The starting design, a 125-residue nanobody, sat against a strand-rich face of coiled-coil domain-containing protein 94 from Linum trigynum. No assay was performed, and all structures and binding effects described here are model predictions.

Target sequence: MENPPRLARTIRAILPVSVRCDTCQGYMYKGSKFNIGKEEVAGEAYLGIPIWRLHFRCSHCLSAFTIKSDPKNSEFVAETGATRQRNLELEQLRAALDEVEVAALEG

Starting design: DVQLVESGGGLVNPGGSLRLSCAASGRLSSGKMVGWFRQAPGKEREFVVAIGSKGGKLDAVSLEGRFTISRDNAKNTVYLQINSLRPEDTAVYYCASESDGGVFDVEEDEFYDYWGQGTLVTVSS

In silico complex, binder last:
């Protein structure tokens, strides 16, 4: 019996987009640090730029999910196991601006 | 600055049970992912089980489900219940964590940034 091989390269990276886990519905925020598996998608490239599949585990339930690079559009897309949550990125920005305003007034 | 503290180790007879605790403080008090590892004398440290912030679990297949992990996020504590203890379970048990996100390769100890001091479990022969 053969198991799928482990990914050859595990690295530290940041979550490039905010997502909701499809398994447990927990949120994970852009910029959070993860240890990930990095895999080149065989036979796929855009203008010589490799397409990468990034393997994550949900910090809440440990279910696996993947994100792929999208060099054509200069972004990343949620592939399997998680759903992009653009609204969370806007909420993070609004909260950061509120902190700056409070610090300035106390200042 | 101690951020993870294990407790609950001790001497136990074969077939007995122990409950280990891993208390988190400071930056880790928000219910982060926790992994348990153990190191027997003269052996490499090995993975036991991991738990996510909402209770998702992954354990080492070789342990045959004798290890049950749980957490109480109000107390920022993770518990490891060890049942049907055997002499080969004698080891120092460590809890470990990653502060922000998750660890894809949960079995690899090099990917955990924070470690407790360990608690010794001795199973008499």
């Amino acid at each position: 019996m053969e198991n799928p091989p482990r990914l050859a390269r595990t690295i530290r990276a940041i979550l490039p987009v905010s997502v909701r886990c499809d398994t447990c519905q927990g949120y994970m925020y852009k910029g959070s640090k993860f240890n990930i598996g990095k895999e080149e998608v065989a036979g796929e490239a855009y203008l010589g730029i490799p397409i990468w599949r990034l393997h994550f585990r949900c910090s809440h339930c440990l279910s696996a999910f993947t994100i792929k690079s999208d060099p054509k559009n200069s972004e990343f897309v949620a592939e399997t196991g998680a759903t992009r949550q653009r609204n969370l990125e806007l909420e993070q920005l609004r909260a950061a601006l509120d902190e700056v305003e409070v610090a300035a007034l106390e200042g | 600055d101690v951020q993870l503290v294990e407790s609950g180790g001790g001497l136990v007879n074969p077939g007995g049970s122990l409950r280990l605790s891993c208390a988190a403080s400071g930056r880790l008090s928000s219910g982060k992912m926790v992994g348990w590892f153990r190191q027997a004398p003269g052996k490499e440290r090995e993975f036991v089980v991991a738990i996510g912030s909402k209770g998702g679990k992954l354990d080492a297949v070789s342990l045959e489900g004798r290890f049950t992990i749980s957490r109480d996020n109000a107390k920022n504590t993770v518990y490891l219940q060890i049942n049907s203890l055997r002499p080969e379970d004698t080891a120092v048990y460590y809890c470990a964590s990653e502060s922000d996100g998750g660890v894809f390769d949960v079995e690899e100890d090099e990917f955990y940034d924070y470690w407790g001091q360990g608690t010794l479990v001795t199973v008499s022969s």

Numbering is sequential along each chain, with no antibody scheme applied. The binder's CDR3 ran along a target strand, pairing its backbone with Lys33 and Asn35 and laying Phe104 against target Ile36, Gly37, His55 and Phe56. CDR2 hydrogen-bonded to the target loop at Ser59 and His60, while binder Glu98 and Asp113 formed salt bridges with target Arg12.

The first mutant was p.Lys54Arg/p.Asp105Gly/p.Val106Ile. Lys54 had packed and paired backbones with target His60, while Asp105 and Val106 grazed target Thr10 and Arg57, respectively. So altered, the binder was predicted to bind far less readily. It had no reliable pose, and no one substitution could be blamed.

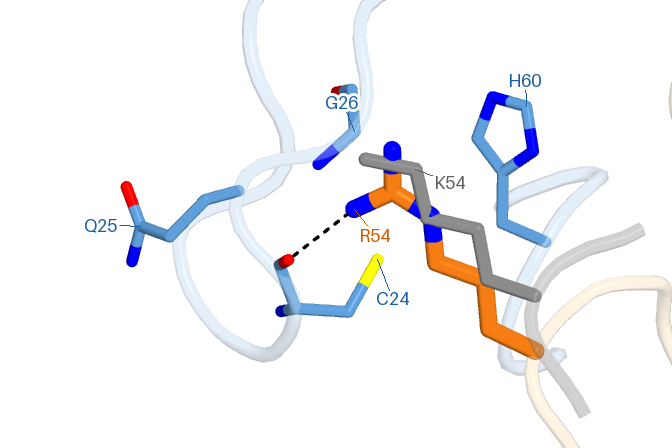
Binder p.Lys54Arg near target Cys24, Gln25, Gly26 and His60, with the old side chain gray, the new one orange and target residues blue. In every panel, a dashed line is a polar contact in that particular model; only those that persist from model to model count as bonds in the text.

In CDR1, p.Gly31Asp replaced a glycine with no steady target contact. This mutant was predicted to bind less strongly than the working design, still the starting one. Its placement was uncertain, and the contacts offered no explanation.

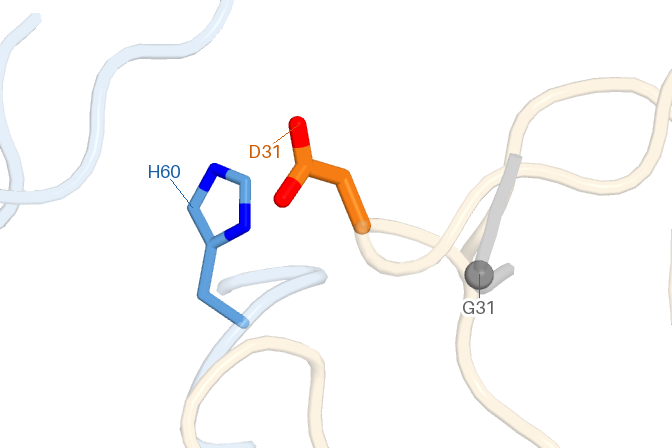
Binder p.Gly31Asp, overlaid on the earlier pose, near target His60.

The substitution p.Gly56Glu fell in CDR2, where Gly56 brushed target His60, Cys61 and Leu62. Computationally, the mutant compared very unfavorably with the working design. No clear pose emerged, perhaps because a long side chain could not fit so near the target loop.

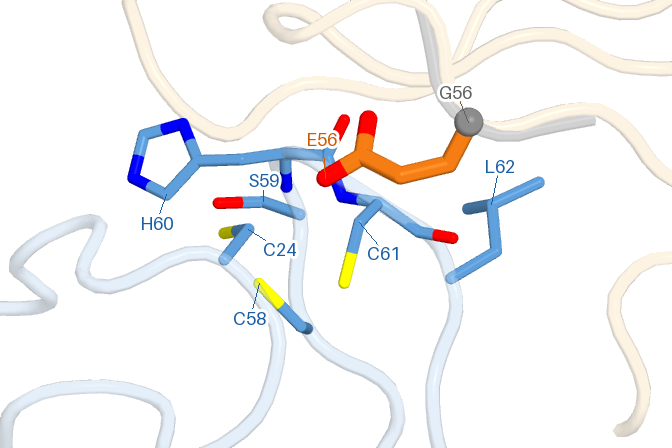
Binder p.Gly56Glu, overlaid on the earlier pose, beside target Ser59 to Leu62.

In p.Gly52Ser/p.Asp100Val/p.Glu108Tyr, Gly52 had skimmed target Ser59, His60 and Leu62, Asp100 had rested on target Lys33, and Glu108 had no lasting contact. The prediction was a much poorer binder. It could not be placed reliably; crowding at position 52 was one possible cause.

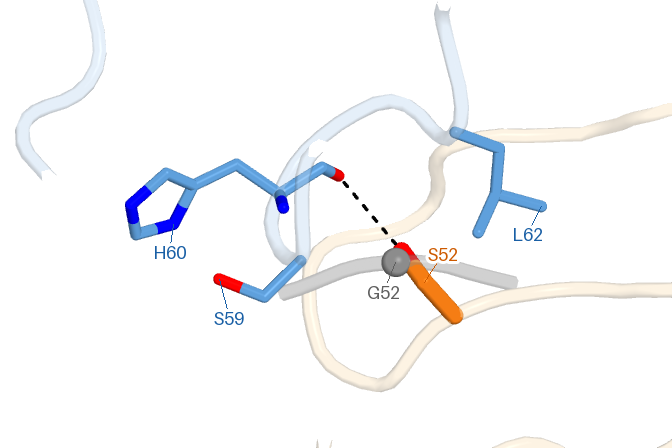
Binder p.Gly52Ser beside target Ser59, His60 and Leu62.

The mutant p.Lys57Thr/p.Glu98Leu/p.Asp105Gly changed Lys57, lightly touching target Cys61 and Leu62; Glu98, salt-bridged to target Arg12; and Asp105, grazing target Thr10. The binder was now predicted to bind more readily, and it became the working design. Thr57 kept the light contacts, Leu98 made no steady ones, and the Gly105 backbone hydrogen-bonded to target Asn35. Binder Gly102 replaced Gly101 in pairing with target Lys33, and binder Val103 and Phe104 gained contacts with target Asn35. A more pliable CDR3 may have settled better along the strand, though no substitution was isolated.

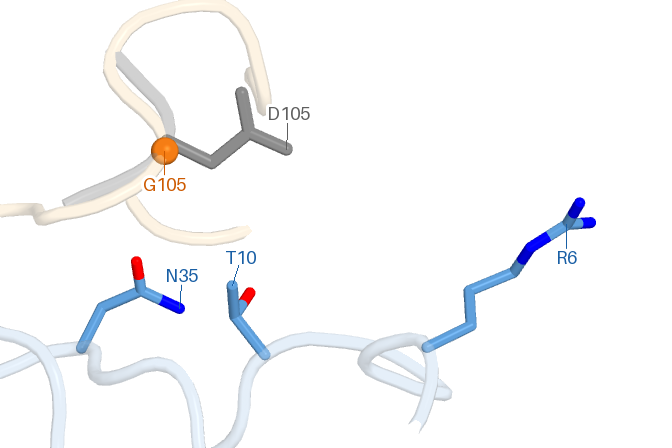
Binder p.Asp105Gly near target Arg6, Thr10 and Asn35.

Next came p.Gly102Tyr/p.Phe104Trp/p.Gly105Tyr. All three original residues had backbone bonds to target Asn35, and Phe104 also packed on target Ile36, Gly37 and His55 to Arg57. Predicted binding was far weaker than the working design's. No dependable pose remained, suggesting that this close-fitting stretch could not take so much aromatic bulk.

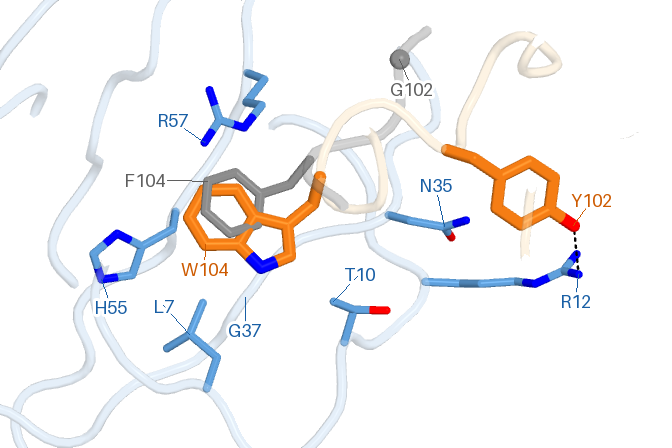
Binder p.Phe104Trp and p.Gly102Tyr among target Thr10, Asn35, Gly37, His55 and Arg57.

The single substitution p.Gly52Lys revisited the glycine skimming target Ser59, His60 and Leu62. In the model, it bound very unfavorably compared with the working design. The pose was unresolved, which, together with the earlier serine mutant, suggested little room for a side chain here.

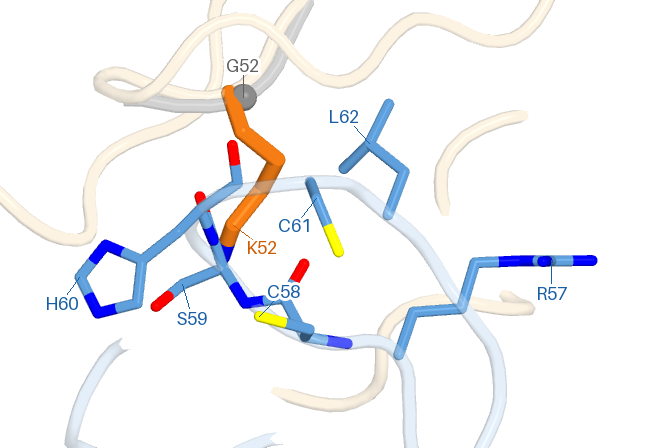
Binder p.Gly52Lys, overlaid on the earlier pose, beside target Arg57 to Leu62.

In p.Ile51Val/p.Gly52Tyr/p.Gly101Leu, the original contacts were all light: Ile51 with target Leu62, Gly52 with the same target loop, and Gly101 with target Lys33, Phe34 and Ser59. This was likely a far poorer binder. It found no convincing pose, and bulk at position 52 might alone have explained that.

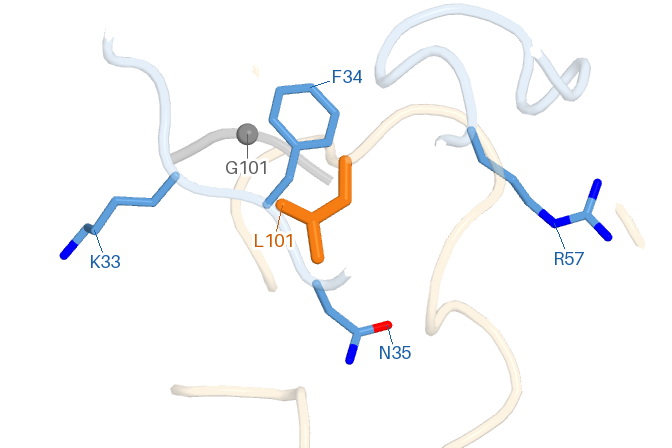
Binder p.Gly101Leu, overlaid on the earlier pose, near target Lys33, Phe34, Asn35 and Arg57.

The substitution p.Phe111Glu removed a ring that lay against target Arg12 and Asn35. With it, the binder was expected to bind much less readily. Glu111 hydrogen-bonded to target Thr10 and Asn35, but binder Gly102 lost its backbone bond to target Lys33, and Phe104 and Gly105 each lost one to target Asn35. In this background, the new bonds apparently came at the expense of CDR3's fit.

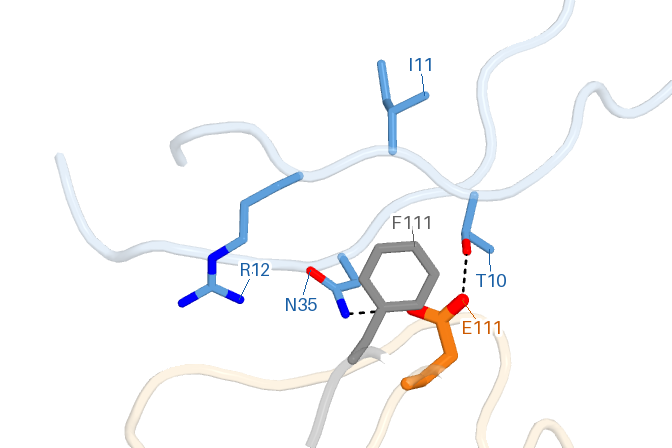
Binder p.Phe111Glu near target Thr10, Ile11, Arg12 and Asn35.

The mutant p.Lys54Arg/p.Gly102Asp/p.Val103His altered Lys54 on target His60, Gly102 paired with target Lys33 and Asn35, and Val103 resting on target Asn35. Its computed binding was far weaker than the working design's. Its position was undefined, possibly because a side chain at 102 disturbed the backbone pairing.

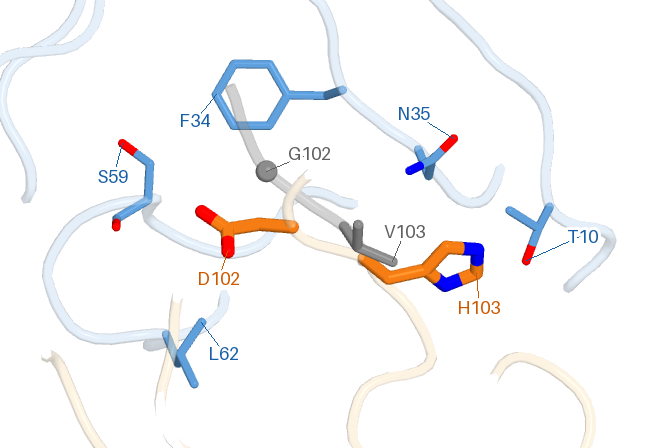
Binder p.Gly102Asp and p.Val103His near target Thr10, Phe34, Asn35 and Ser59.

In p.Gly52Ser/p.Lys54Arg/p.Val103Gly, Gly52 and Lys54 had faced the target's His60 loop, and Val103 its Asn35. Computationally, the mutant compared very poorly with the working design. It had no trustworthy pose, like the earlier mutants with Ser52 or Arg54, although neither substitution was tested alone.

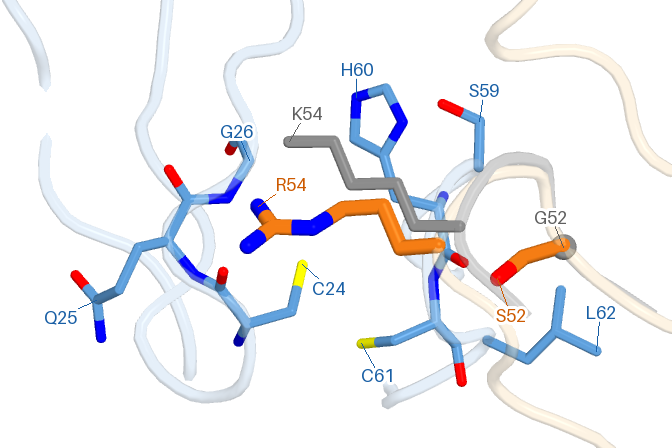
Binder p.Lys54Arg and p.Gly52Ser, overlaid on the earlier pose, near target Gln25, Ser59, His60 and Leu62.

The mutant p.Met33Pro/p.Phe111Gln/p.Asp113Lys replaced Met33, packed on target Leu62; Phe111, against target Arg12 and Asn35; and Asp113, by then only brushing target Arg12. A far poorer binder was predicted. No firm pose was found. Proline may have distorted CDR1, or lysine may have repelled the target arginine.

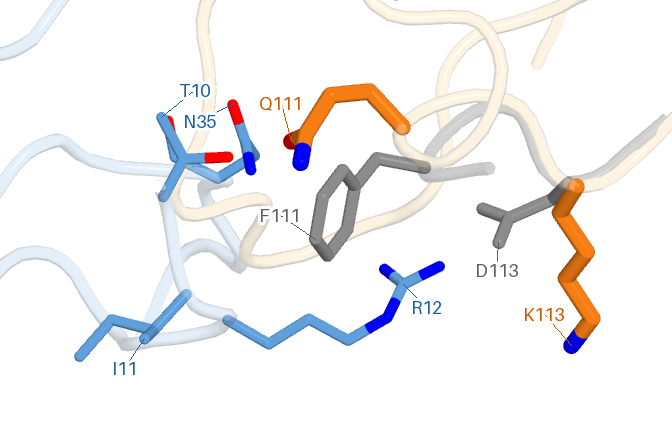
Binder p.Phe111Gln and p.Asp113Lys, overlaid on the earlier pose, near target Thr10, Arg12 and Asn35.

In p.Gly52Tyr/p.Gly56Arg/p.Asp100Tyr, both glycines had bordered target His60 and Leu62, while Asp100 had packed on target Ser32 and bonded to the backbone of target Lys33. The binder was now predicted to bind far less readily. Its placement was unreliable, again consistent with crowding around CDR2.

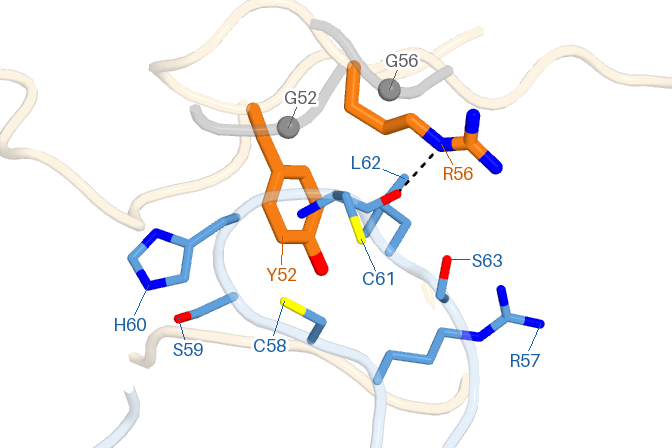
Binder p.Gly52Tyr and p.Gly56Arg beside target Arg57 to Ser63.

The mutant p.Asp100Val/p.Val103Ser/p.Phe111Glu changed Asp100 at target Ser32 and Lys33, Val103 at target Asn35, and Phe111 at target Arg12 and Asn35. It was predicted to bind more strongly and became the working design. Val100 packed on target Arg12, Lys33 and Phe34, Ser103 only grazed the target, and Glu111 hydrogen-bonded to target Thr10 and Asn35. Binder Gly101 resumed pairing with target Lys33, and binder Val106 settled on target Arg57. Since Glu111 alone had fared badly, its value evidently depended on its companions. Replacing Asp100 may have added nonpolar packing while offsetting the new negative charge.

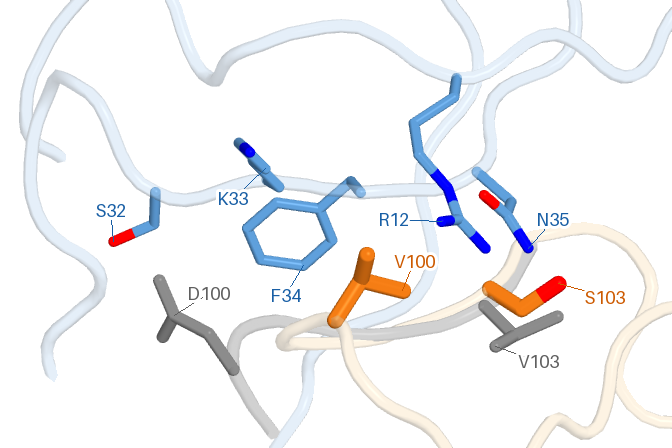
Binder p.Asp100Val and p.Val103Ser near target Arg12 and Ser32 to Asn35.

The substitution p.Gly101Ser changed the glycine paired with the backbone of target Lys33. In the model, this mutant bound favorably compared with the working design and took its place. Ser101 kept the pairing and added packing on target Phe34. A small side chain probably filled spare room and steadied the loop.

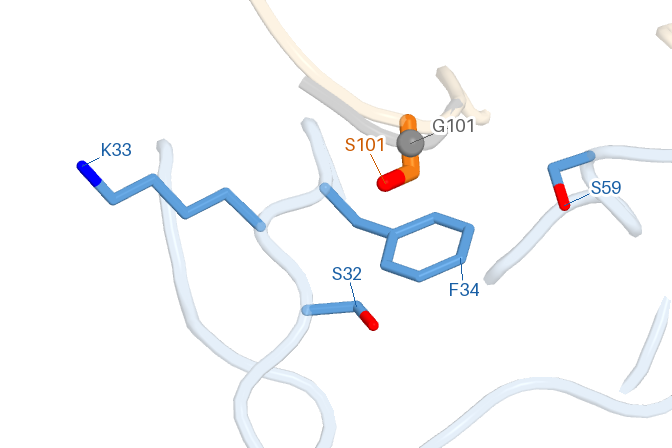
Binder p.Gly101Ser near target Ser32, Lys33, Phe34 and Ser59.

In p.Val100Leu/p.Glu111His/p.Asp113Gln, Val100 had packed on target Arg12, Lys33 and Phe34, Glu111 had bonded to target Thr10 and Asn35, and Asp113 had regained its salt bridge with target Arg12. This was likely a poorer binder. Leu100 traded target Phe34 for Asn35, His111 merely packed on target Thr10, and Gln113 made no steady contact. Binder Phe104 also lost its bond to target Arg57. The missing polar interactions plausibly outweighed new contacts between binder Ser103 and target Asn35.

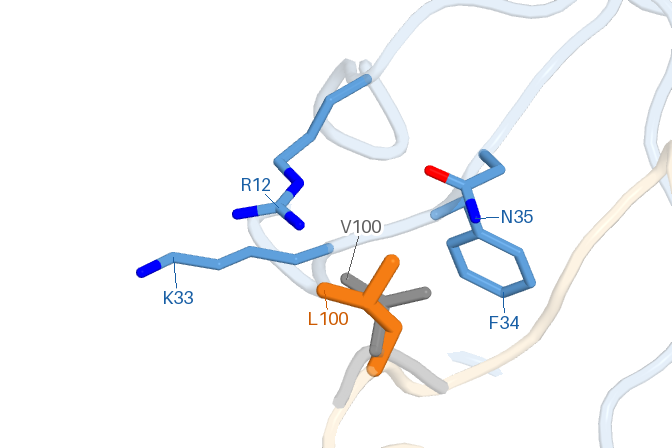
Binder p.Val100Leu near target Arg12, Lys33, Phe34 and Asn35.

The mutant p.Ser53Pro/p.Phe104Met/p.Asp113Leu replaced Ser53, hydrogen-bonded to target Ser59 and His60; Phe104, against target Ile36, His55 and Phe56; and Asp113, bridged to target Arg12. Thus changed, the binder was expected to bind much less readily. Pro53, lacking both a backbone NH and a hydroxyl, only packed on target His60. Met104 occupied the same site without the bond to target Arg57, Leu113 lost the salt bridge, and binder Gly56 lost a backbone bond to target His60. Weakening both loops together probably explained the size of the drop.

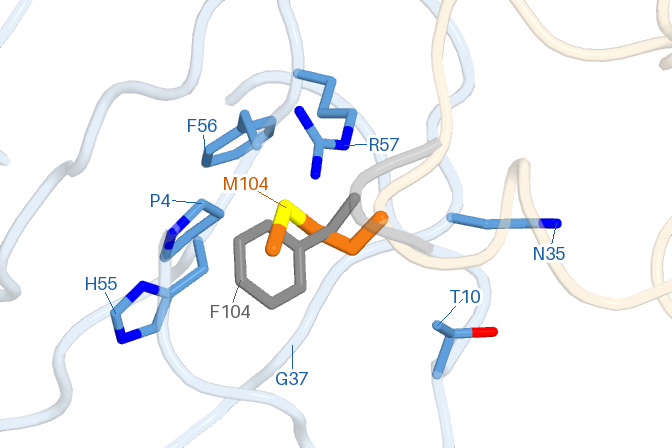
Binder p.Phe104Met among target Asn35, Gly37, His55, Phe56 and Arg57.

In p.Lys54Ile/p.Val100Pro/p.Glu108Ser, Lys54 had lain on target His60, Val100 on target Arg12, Lys33 and Phe34, and Glu108 had come to form a salt bridge with target Arg6. Predicted binding was weaker than the working design's. Ile54 and Pro100 kept their predecessors' contacts, with Ile54 also reaching target Cys24. The lost salt bridge at position 108 and the lost bond between binder Gly56 and target His60 were plausible causes.

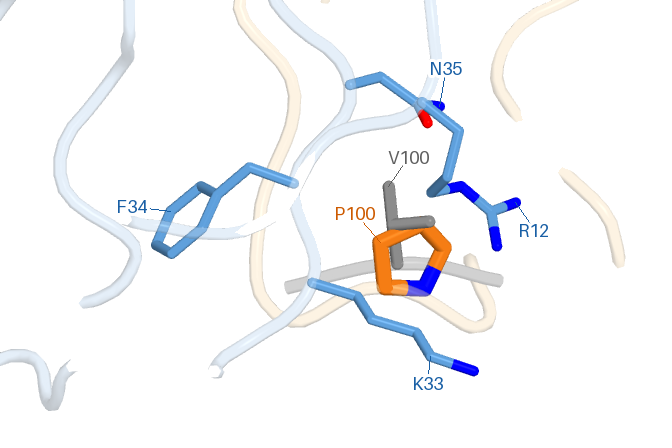
Binder p.Val100Pro near target Arg12, Lys33, Phe34 and Asn35.

The best design overall was p.Lys57Thr/p.Glu98Leu/p.Asp100Val/p.Gly101Ser/p.Val103Ser/p.Asp105Gly/p.Phe111Glu. It was predicted to bind far better than the starting design, with a confidently modelled interface.

Final design: DVQLVESGGGLVNPGGSLRLSCAASGRLSSGKMVGWFRQAPGKEREFVVAIGSKGGTLDAVSLEGRFTISRDNAKNTVYLQINSLRPEDTAVYYCASLSVSGSFGVEEDEEYDYWGQGTLVTVSS

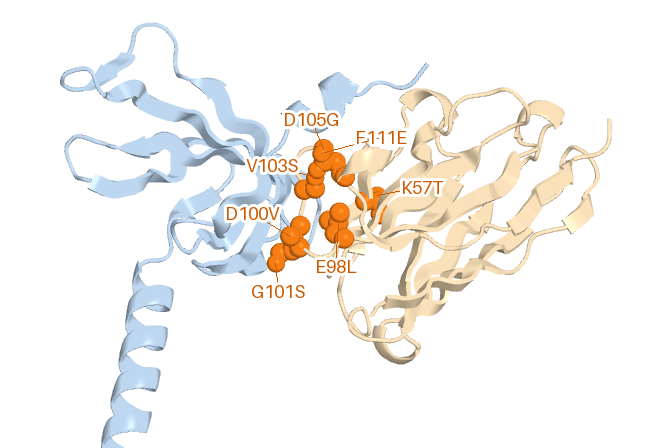
The final complex, with the target pale blue, the binder pale orange and side chains that differ from the start as orange spheres.

The predictions favored a binder that paired its backbone with the target in two places. Along target Lys33 to Asn35, they favored a compact nonpolar Val100, a small Ser101 and Gly102, with Phe104 lying against target Ile36, His55 and Phe56. At the target's Ser59 to Leu62 loop, they favored hydrogen bonding from Ser53, Lys54 and Gly56, with Met33 packed on target Leu62. Acidic side chains suited binder positions 108 and 113, opposite target Arg6 and Arg12, while Glu111, bonded to target Thr10 and Asn35, was favored only alongside Val100 and Ser103.

The clearest things to avoid were replacing binder Gly31, Gly52 or Gly56, since a single substitution at each lowered predicted binding. Bulk at positions 102, 104 and 105, proline at 53, arginine at 54 and loss of the acids at 108 or 113 also looked unfavorable, but each was seen only in combination with other substitutions.